Biochemist: The target is a bacterial HTH cro/C1-type domain-containing protein: MGIKVCLEDVLKKRGMTSKELCKLVNITEANLSVLRSGKAKGVRFHTINRICYYLDCDVGDILKFDGNLEEEDDHET

The starting binder is a nanobody, numbered sequentially along its chain: QLQLVESGGGLVQAGGSMRLSCAASRNYEFGAMGWHRQAPGKQRELVAKIVLDNTYYADSVKGRFTISRDNTKNTVYLQMNSLKVEDTAVYYCAAVLAENQRQYWGQGTQVTVSS

Predicted structure:
Amino acid sequence: MGIKVCLEDVLKKRGMTSKELCKLVNITEANLSVLRSGKAKGVRFHTINRICYYLDCDVGDILKFDGNLEEEDDHET
Amino acid sequence: QLQLVESGGGLVQAGGSMRLSCAASRNYEFGAMGWHRQAPGKQRELVAKIVLDNTYYADSVKGRFTISRDNTKNTVYLQMNSLKVEDTAVYYCAAVLAENQRQYWGQGTQVTVSS
């Protein structure tokens, strides 16, 4: 896993649904789900910038590290 | 093309009040609307913004400034109370257009607070 996008606490604090956030950021709910699962190979700083802007939060509120080093070849197996 | 036009700036005494208005040239769907300011020699900073039904404020203006929108969501206001000399700046209207996700800026309006 390593790093993932975690939105539940911030969405609850702001009273915003994930559907509303996706519309504001202009990404699909499917794309957001991949980001939140930790399975995305990356995320553009542009996307993180807009998420933080619309939720009025810092990057550290939405990107969480779980202490594990994720190896590149995990995706090849 | 989207144009944002500010009005309401000028000179005011410390402790006074002023209301800024910003009108969009056409009826667009906005993801956010708000106000930034830039004092001489400083970076532009967020003052207040509206996203959906939520309002957000810089710590320096909380309790003194209020952001609001009209019923059409085409005009945003900034009510500024208990003004201080350090509030002196050029105030810029900003809006994020939903369809292209770009942020647009007004030309700015000068607010000068004298002691």

How does it sit?

Structural biologist: Every structure and binding effect here is computed, not measured. Binder A32, K49 and V96 gather around target Y53, while V51 and Q101 meet target Y54. Binder L52 lies against target M16, E20 and L24, and binder E29 forms a salt bridge with target K23.

Biochemist: Binder G31 grazes target L24 and Y54, A32 touches target Y53, and K49 bonds to target Y53's backbone and pairs with D56. How does G31->V + A32->L + K49->V alter the interaction?

Structural biologist: The predicted interaction is greatly diminished, with no reliable placement. Losing lysine's salt bridge may contribute.

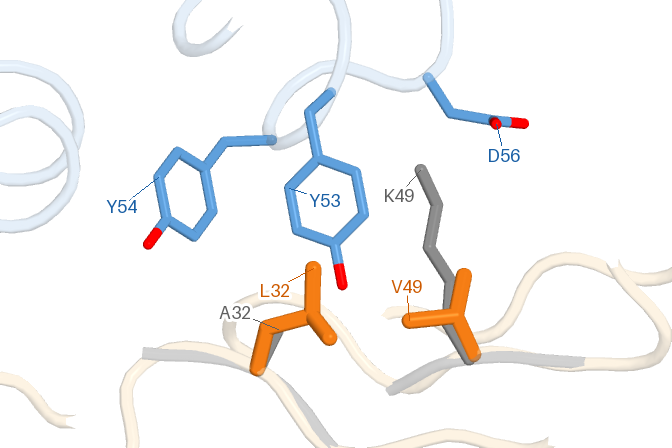
K49->V and A32->L overlaid on the parent's pose, with old side chains gray, new ones orange, and target Y53, Y54 and D56 blue. In every panel, a dashed line is a polar contact in that particular model; the text goes by what most predictions agree on, which may be fewer bonds.

Biochemist: From those same contacts, which direction does binding move with G31->L + K49->T?

Structural biologist: Sharply downward in the prediction, leaving the pose uncertain. Threonine is uncharged and probably too short to replace lysine, though leucine could also matter.

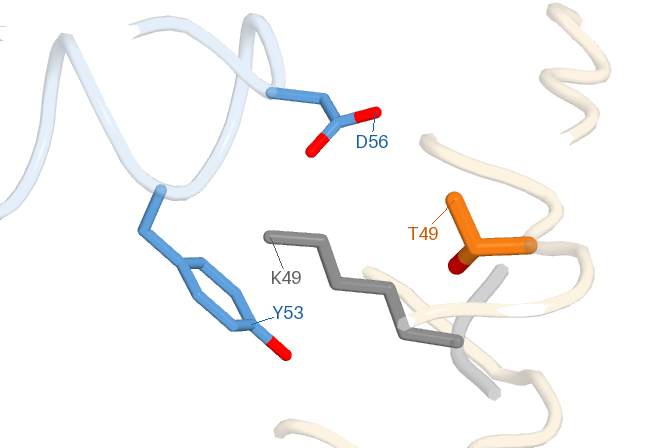
K49->T beside target Y53 and D56.

Biochemist: Binder L52 touches target M16, E20 and L24, Y56 touches target R14 and D56, and V96 meets target Y53. What is the impact of L52->T + Y56->E + V96->I?

Structural biologist: Strongly negative, the prediction says, with no dependable pose. Threonine may sacrifice nonpolar contact, and glutamate may repel target D56.

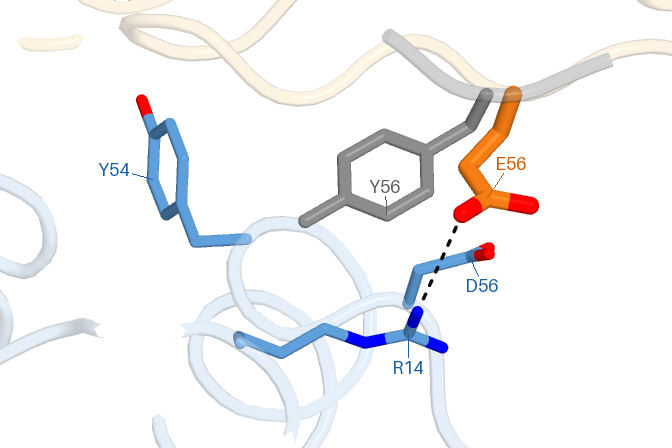
Y56->E beside target R14, Y54 and D56.

Biochemist: Binder V51 rests against target Y54, which G31 only brushes. How would G31->Y + V51->Y change the interaction?

Structural biologist: It would be expected to weaken it. No convincing placement emerges; perhaps two added rings crowd target Y54.

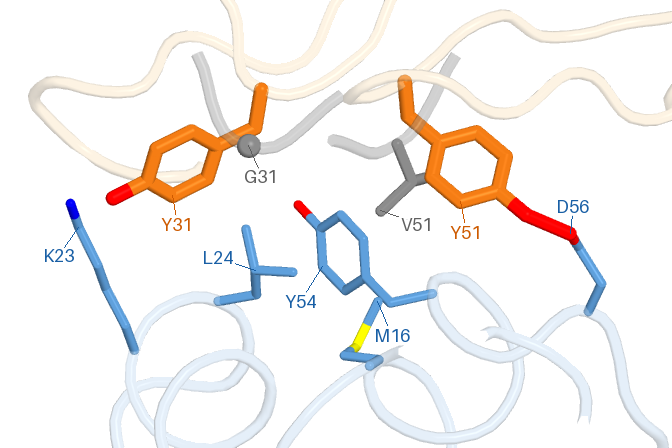
V51->Y and G31->Y near target M16, L24 and Y54.

Biochemist: Binder Q103 skims target Y53, much as G31 skims target L24 and Y54. What does G31->N + Q103->M do?

Structural biologist: The predicted interaction is enhanced, and this variant becomes the parent. N31 contacts target L24 and Y54, hydrogen-bonding to the latter, while M103 lies against target Y53. Together these apparently outweigh losing binder E29's salt bridge and the contacts of L52 with target M16 and Q101 with target N26.

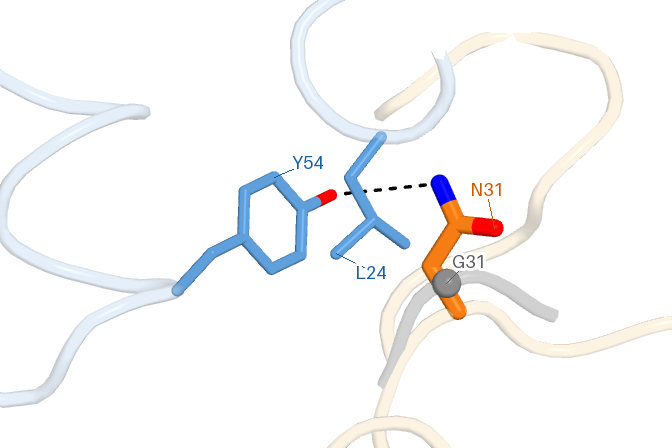
G31->N beside target L24 and Y54.

Biochemist: Binder A32 touches target Y53, and L52 now meets target E20 and L24. Which way does binding move with A32->W + L52->M?

Structural biologist: Steeply downward, as modelled, without a trustworthy pose. Tryptophan may not fit where alanine sits.

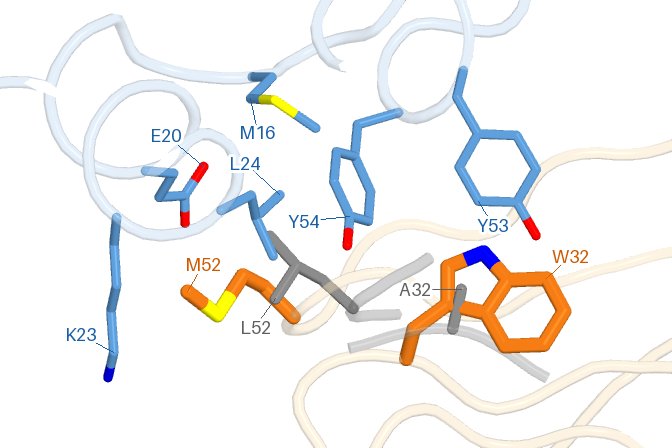
L52->M and A32->W near target E20, L24 and Y53.

Biochemist: Binder N31 bonds to target Y54, and Y56 lies against target R14 and D56. How would you describe the impact of N31->W + Y56->R?

Structural biologist: Negligible, by prediction, so the parent stays. W31 touches target K23 and L24. R56 pairs with target D56 and bonds to target Y54's backbone, but approaches the like-charged target R14. That repulsion and several lost contacts, including N31's hydrogen bond, may cancel the gains.

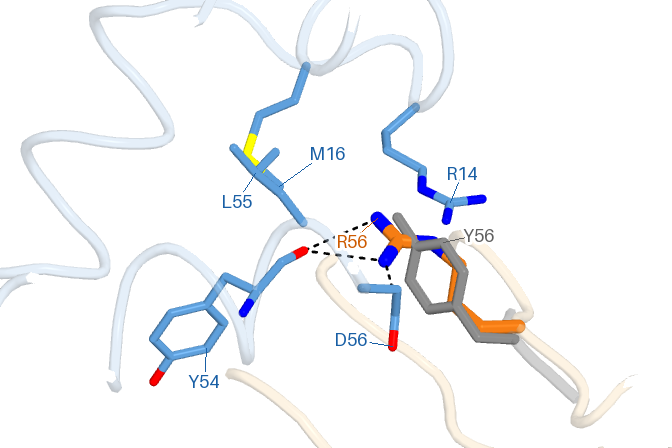
Y56->R among target R14, Y54 and D56.

Biochemist: Binder Q101 hydrogen-bonds to target Y54, L24's backbone and, through its own backbone, R50. M103 touches target Y53. How would Q101->N + M103->V change things?

Structural biologist: Predicted binding wouldn't change. The shorter amide keeps those bonds, which may explain it. Valine loses target Y53 and binder L52 loses target E20, without evident net cost.

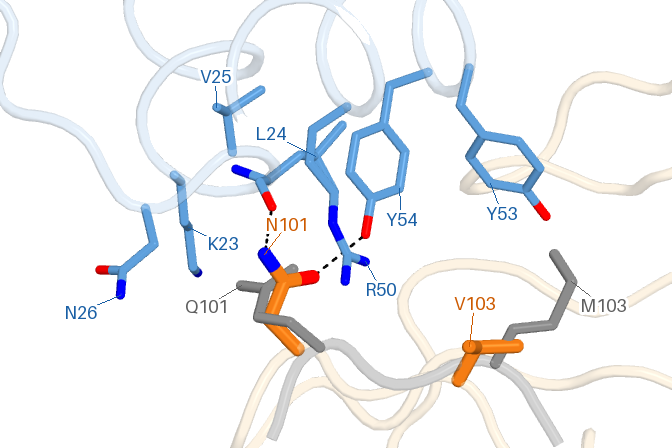
Q101->N and M103->V near target L24, R50, Y53 and Y54.

Biochemist: Binder K49 and M103 both touch target Y53, and K49 pairs with target D56. How does K49->Y + M103->I alter the interaction?

Structural biologist: The computed interaction is greatly diminished, with no settled pose. Since a variant with valine at 103 holds up, losing lysine is the likelier cause.

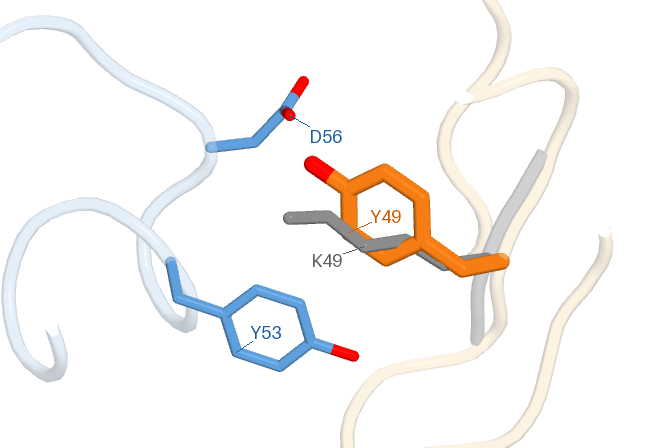
K49->Y overlaid on the parent's pose, beside target Y53 and D56.

Biochemist: Binder A32 and K49 meet target Y53, while Q101 bonds to target L24, R50 and Y54. Where does binding go with A32->F + K49->Y + Q101->E?

Structural biologist: Far downward in the prediction, and the placement is unresolved. Crowding and the lost salt bridge could contribute, as could charged glutamate's inability to donate a hydrogen bond.

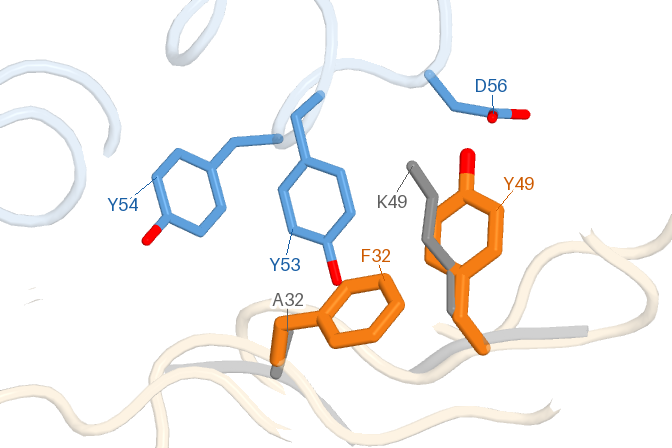
K49->Y and A32->F overlaid on the parent's pose, near target Y53, Y54 and D56.

Biochemist: Binder N31 and V51 both contact target Y54. What is the impact of N31->I + V51->T?

Structural biologist: Strongly negative, as computed, with no reliable pose to inspect. Isoleucine's branching may fit poorly, or threonine's hydroxyl may be unwelcome at a nonpolar contact.

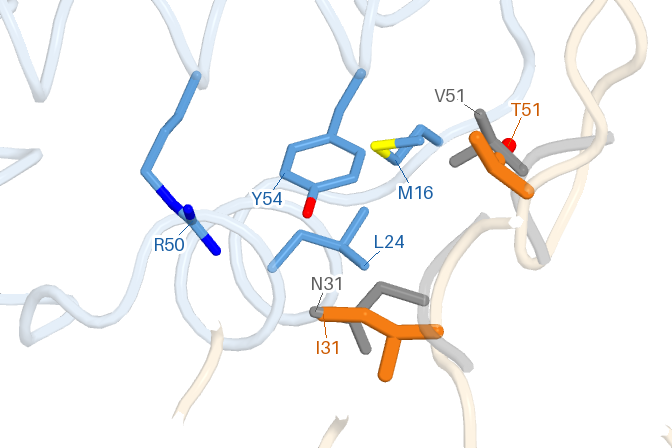
N31->I and V51->T near target L24 and Y54.

Biochemist: Binder Y56 touches target R14 and D56, and M103 touches target Y53. How would Y56->F + M103->E change the interaction?

Structural biologist: It isn't expected to change it. Phenylalanine keeps those contacts, suggesting the hydroxyl is dispensable, while glutamate only brushes target Y53.

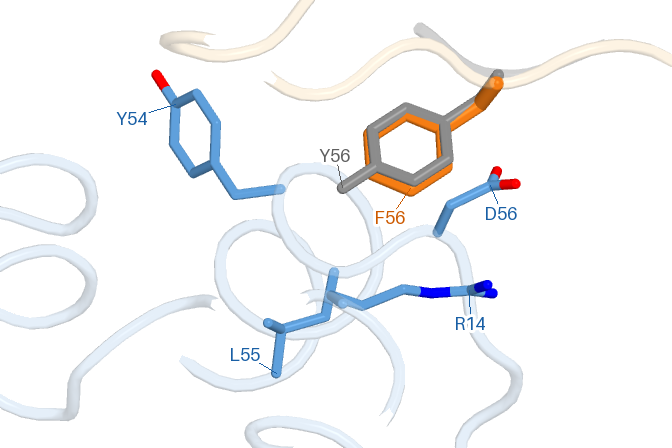
Y56->F beside target R14 and D56.

Biochemist: Binder D53 has no lasting contact, N54 bonds to target R14's backbone, and Q101 bonds to target L24, R50 and Y54. What does D53->R + N54->L + Q101->N do?

Structural biologist: The modelled interaction is enhanced, making this the parent. Binder R53 forms a salt bridge with target E20 and bonds to target G15's backbone. Binder L54 rests against target R14 and M16. N101 keeps glutamine's bonds and nestles against target Y54, whose backbone gains a bond from binder Y56. Reversing the charge near target E20 plausibly helps, though no change is isolated.

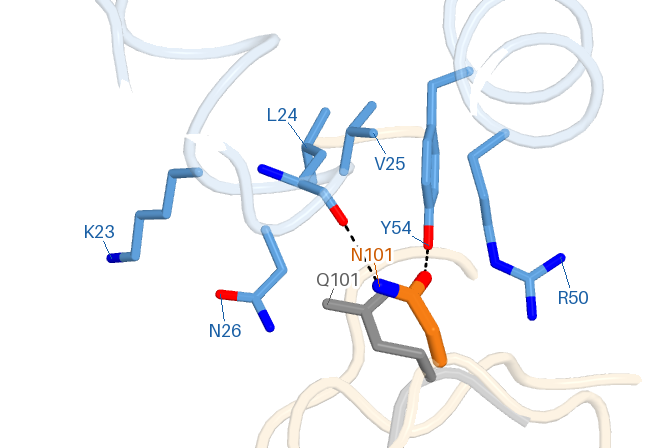
Q101->N among target L24, R50 and Y54.

Biochemist: Binder E29 now lacks a steady partner, while N31 and N101 both engage target L24 and Y54. Which direction does binding move with E29->R + N31->G + N101->Y?

Structural biologist: Downward, by prediction. R29 finds no partner, glycine makes only glancing contact, and Y101 lies against target V25, N26 and R50. These contacts may not repay the packing and bonds lost from both asparagines.

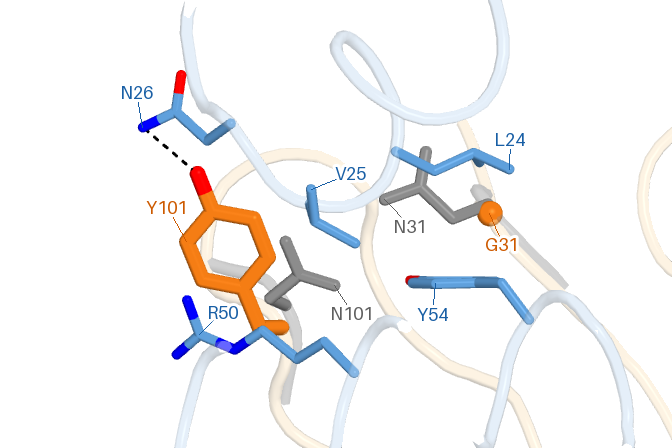
N101->Y and N31->G near target L24, N26, R50 and Y54.

Biochemist: Binder R53 engages target G15 and E20, and Y56 engages target R14, Y54 and D56. How would you describe the impact of R53->Y + Y56->F?

Structural biologist: Negligible, as modelled. The new tyrosine keeps the bond to target G15, and F56 still touches target R14 and D56. The salt bridge and the bond to target Y54 disappear, so neither seems essential.

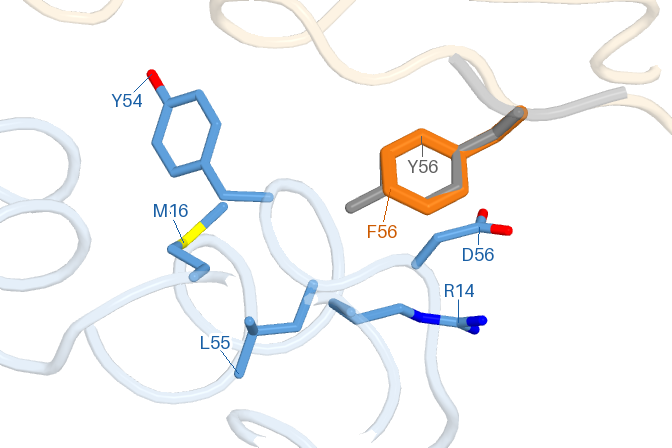
Y56->F near target R14, Y54 and D56.

Biochemist: Binder N31 and N101 each hydrogen-bond to target Y54. How would N31->G + N101->Q change the interaction?

Structural biologist: The prediction is that it wouldn't. Glycine loses its predecessor's bond, but glutamine keeps those at 101. Binder V51 gains target L24 and L52 regains target M16, perhaps compensating.

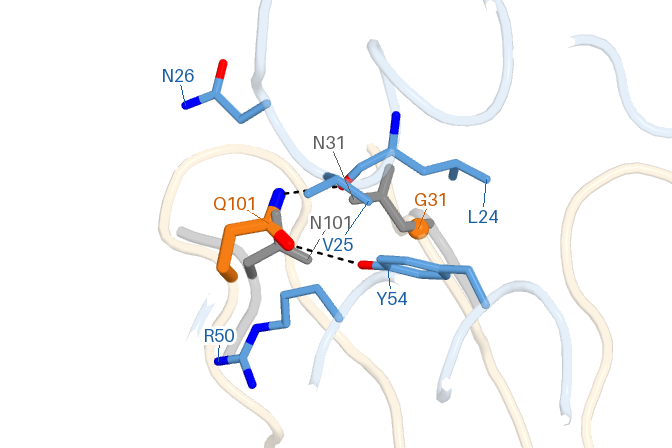
N101->Q and N31->G near target L24, R50 and Y54.

Biochemist: Binder V51 and N101 touch target Y54, and M103 touches target Y53. How does V51->A + N101->Q + M103->F alter the interaction?

Structural biologist: The predicted interaction is greatly diminished. A51 and F103 keep their partners, but Q101 touches target N26 and lacks the bonds to target L24 and Y54. Binder K49 and Y56 also lose contacts. Glutamine is tolerated in other variants, so the smaller alanine or bulkier phenylalanine may shift the fit.

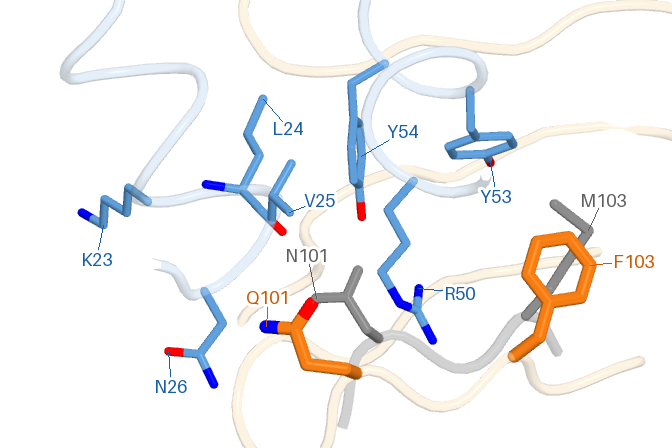
N101->Q and M103->F near target N26, R50, Y53 and Y54.

Biochemist: Binder Y56 bonds to target Y54's backbone, and N101 bonds to target L24, R50 and Y54. Which way does binding move with Y56->F + N101->F?

Structural biologist: Upward in the prediction, and both changes carry forward. F56 keeps target R14 and D56, F101 lies against target L24 and N26, and L52 regains target M16. The bonds you name disappear, as do N31's bond and binder L54's contact with target M16. Other variants with Y56->F stay level, so covering target L24 with a nonpolar ring may drive the gain, though it isn't tested alone.

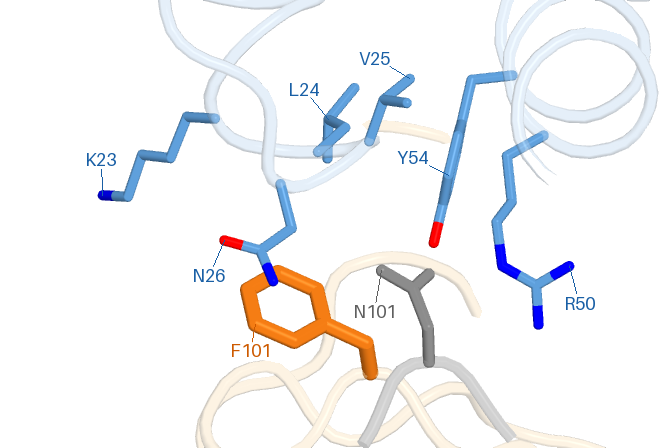
N101->F beside target L24, N26 and Y54.

Biochemist: Which design is best overall?

Structural biologist: This last one, carrying G31->N + D53->R + N54->L + Y56->F + Q101->F + Q103->M. It is predicted to bind far better than the start, with a confidently modelled interface: QLQLVESGGGLVQAGGSMRLSCAASRNYEFNAMGWHRQAPGKQRELVAKIVLRLTFYADSVKGRFTISRDNTKNTVYLQMNSLKVEDTAVYYCAAVLAENFRMYWGQGTQVTVSS

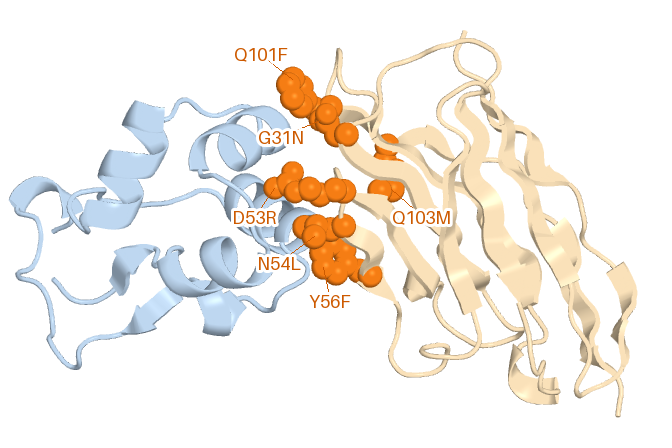
The final complex, with the target pale blue, the binder pale orange and side chains differing from the start as orange spheres.

Biochemist: What does this target want from a binder?

Structural biologist: The predictions favor lysine at binder 49, reaching target Y53 and D56, with compact nonpolar A32, V51 and V96 against target Y53 and Y54. They favor L52 against target M16 and L24, binder R53 and L54 near target E20 and R14 respectively, and a ring at binder 56. At 101 an amide serves, but the best design uses phenylalanine. Binder N31 and M103 add contact at more forgiving positions.

They disfavor replacing binder K49, V51 or L52, enlarging A32, or putting an acid at binder 56, although each warning comes from variants with several changes.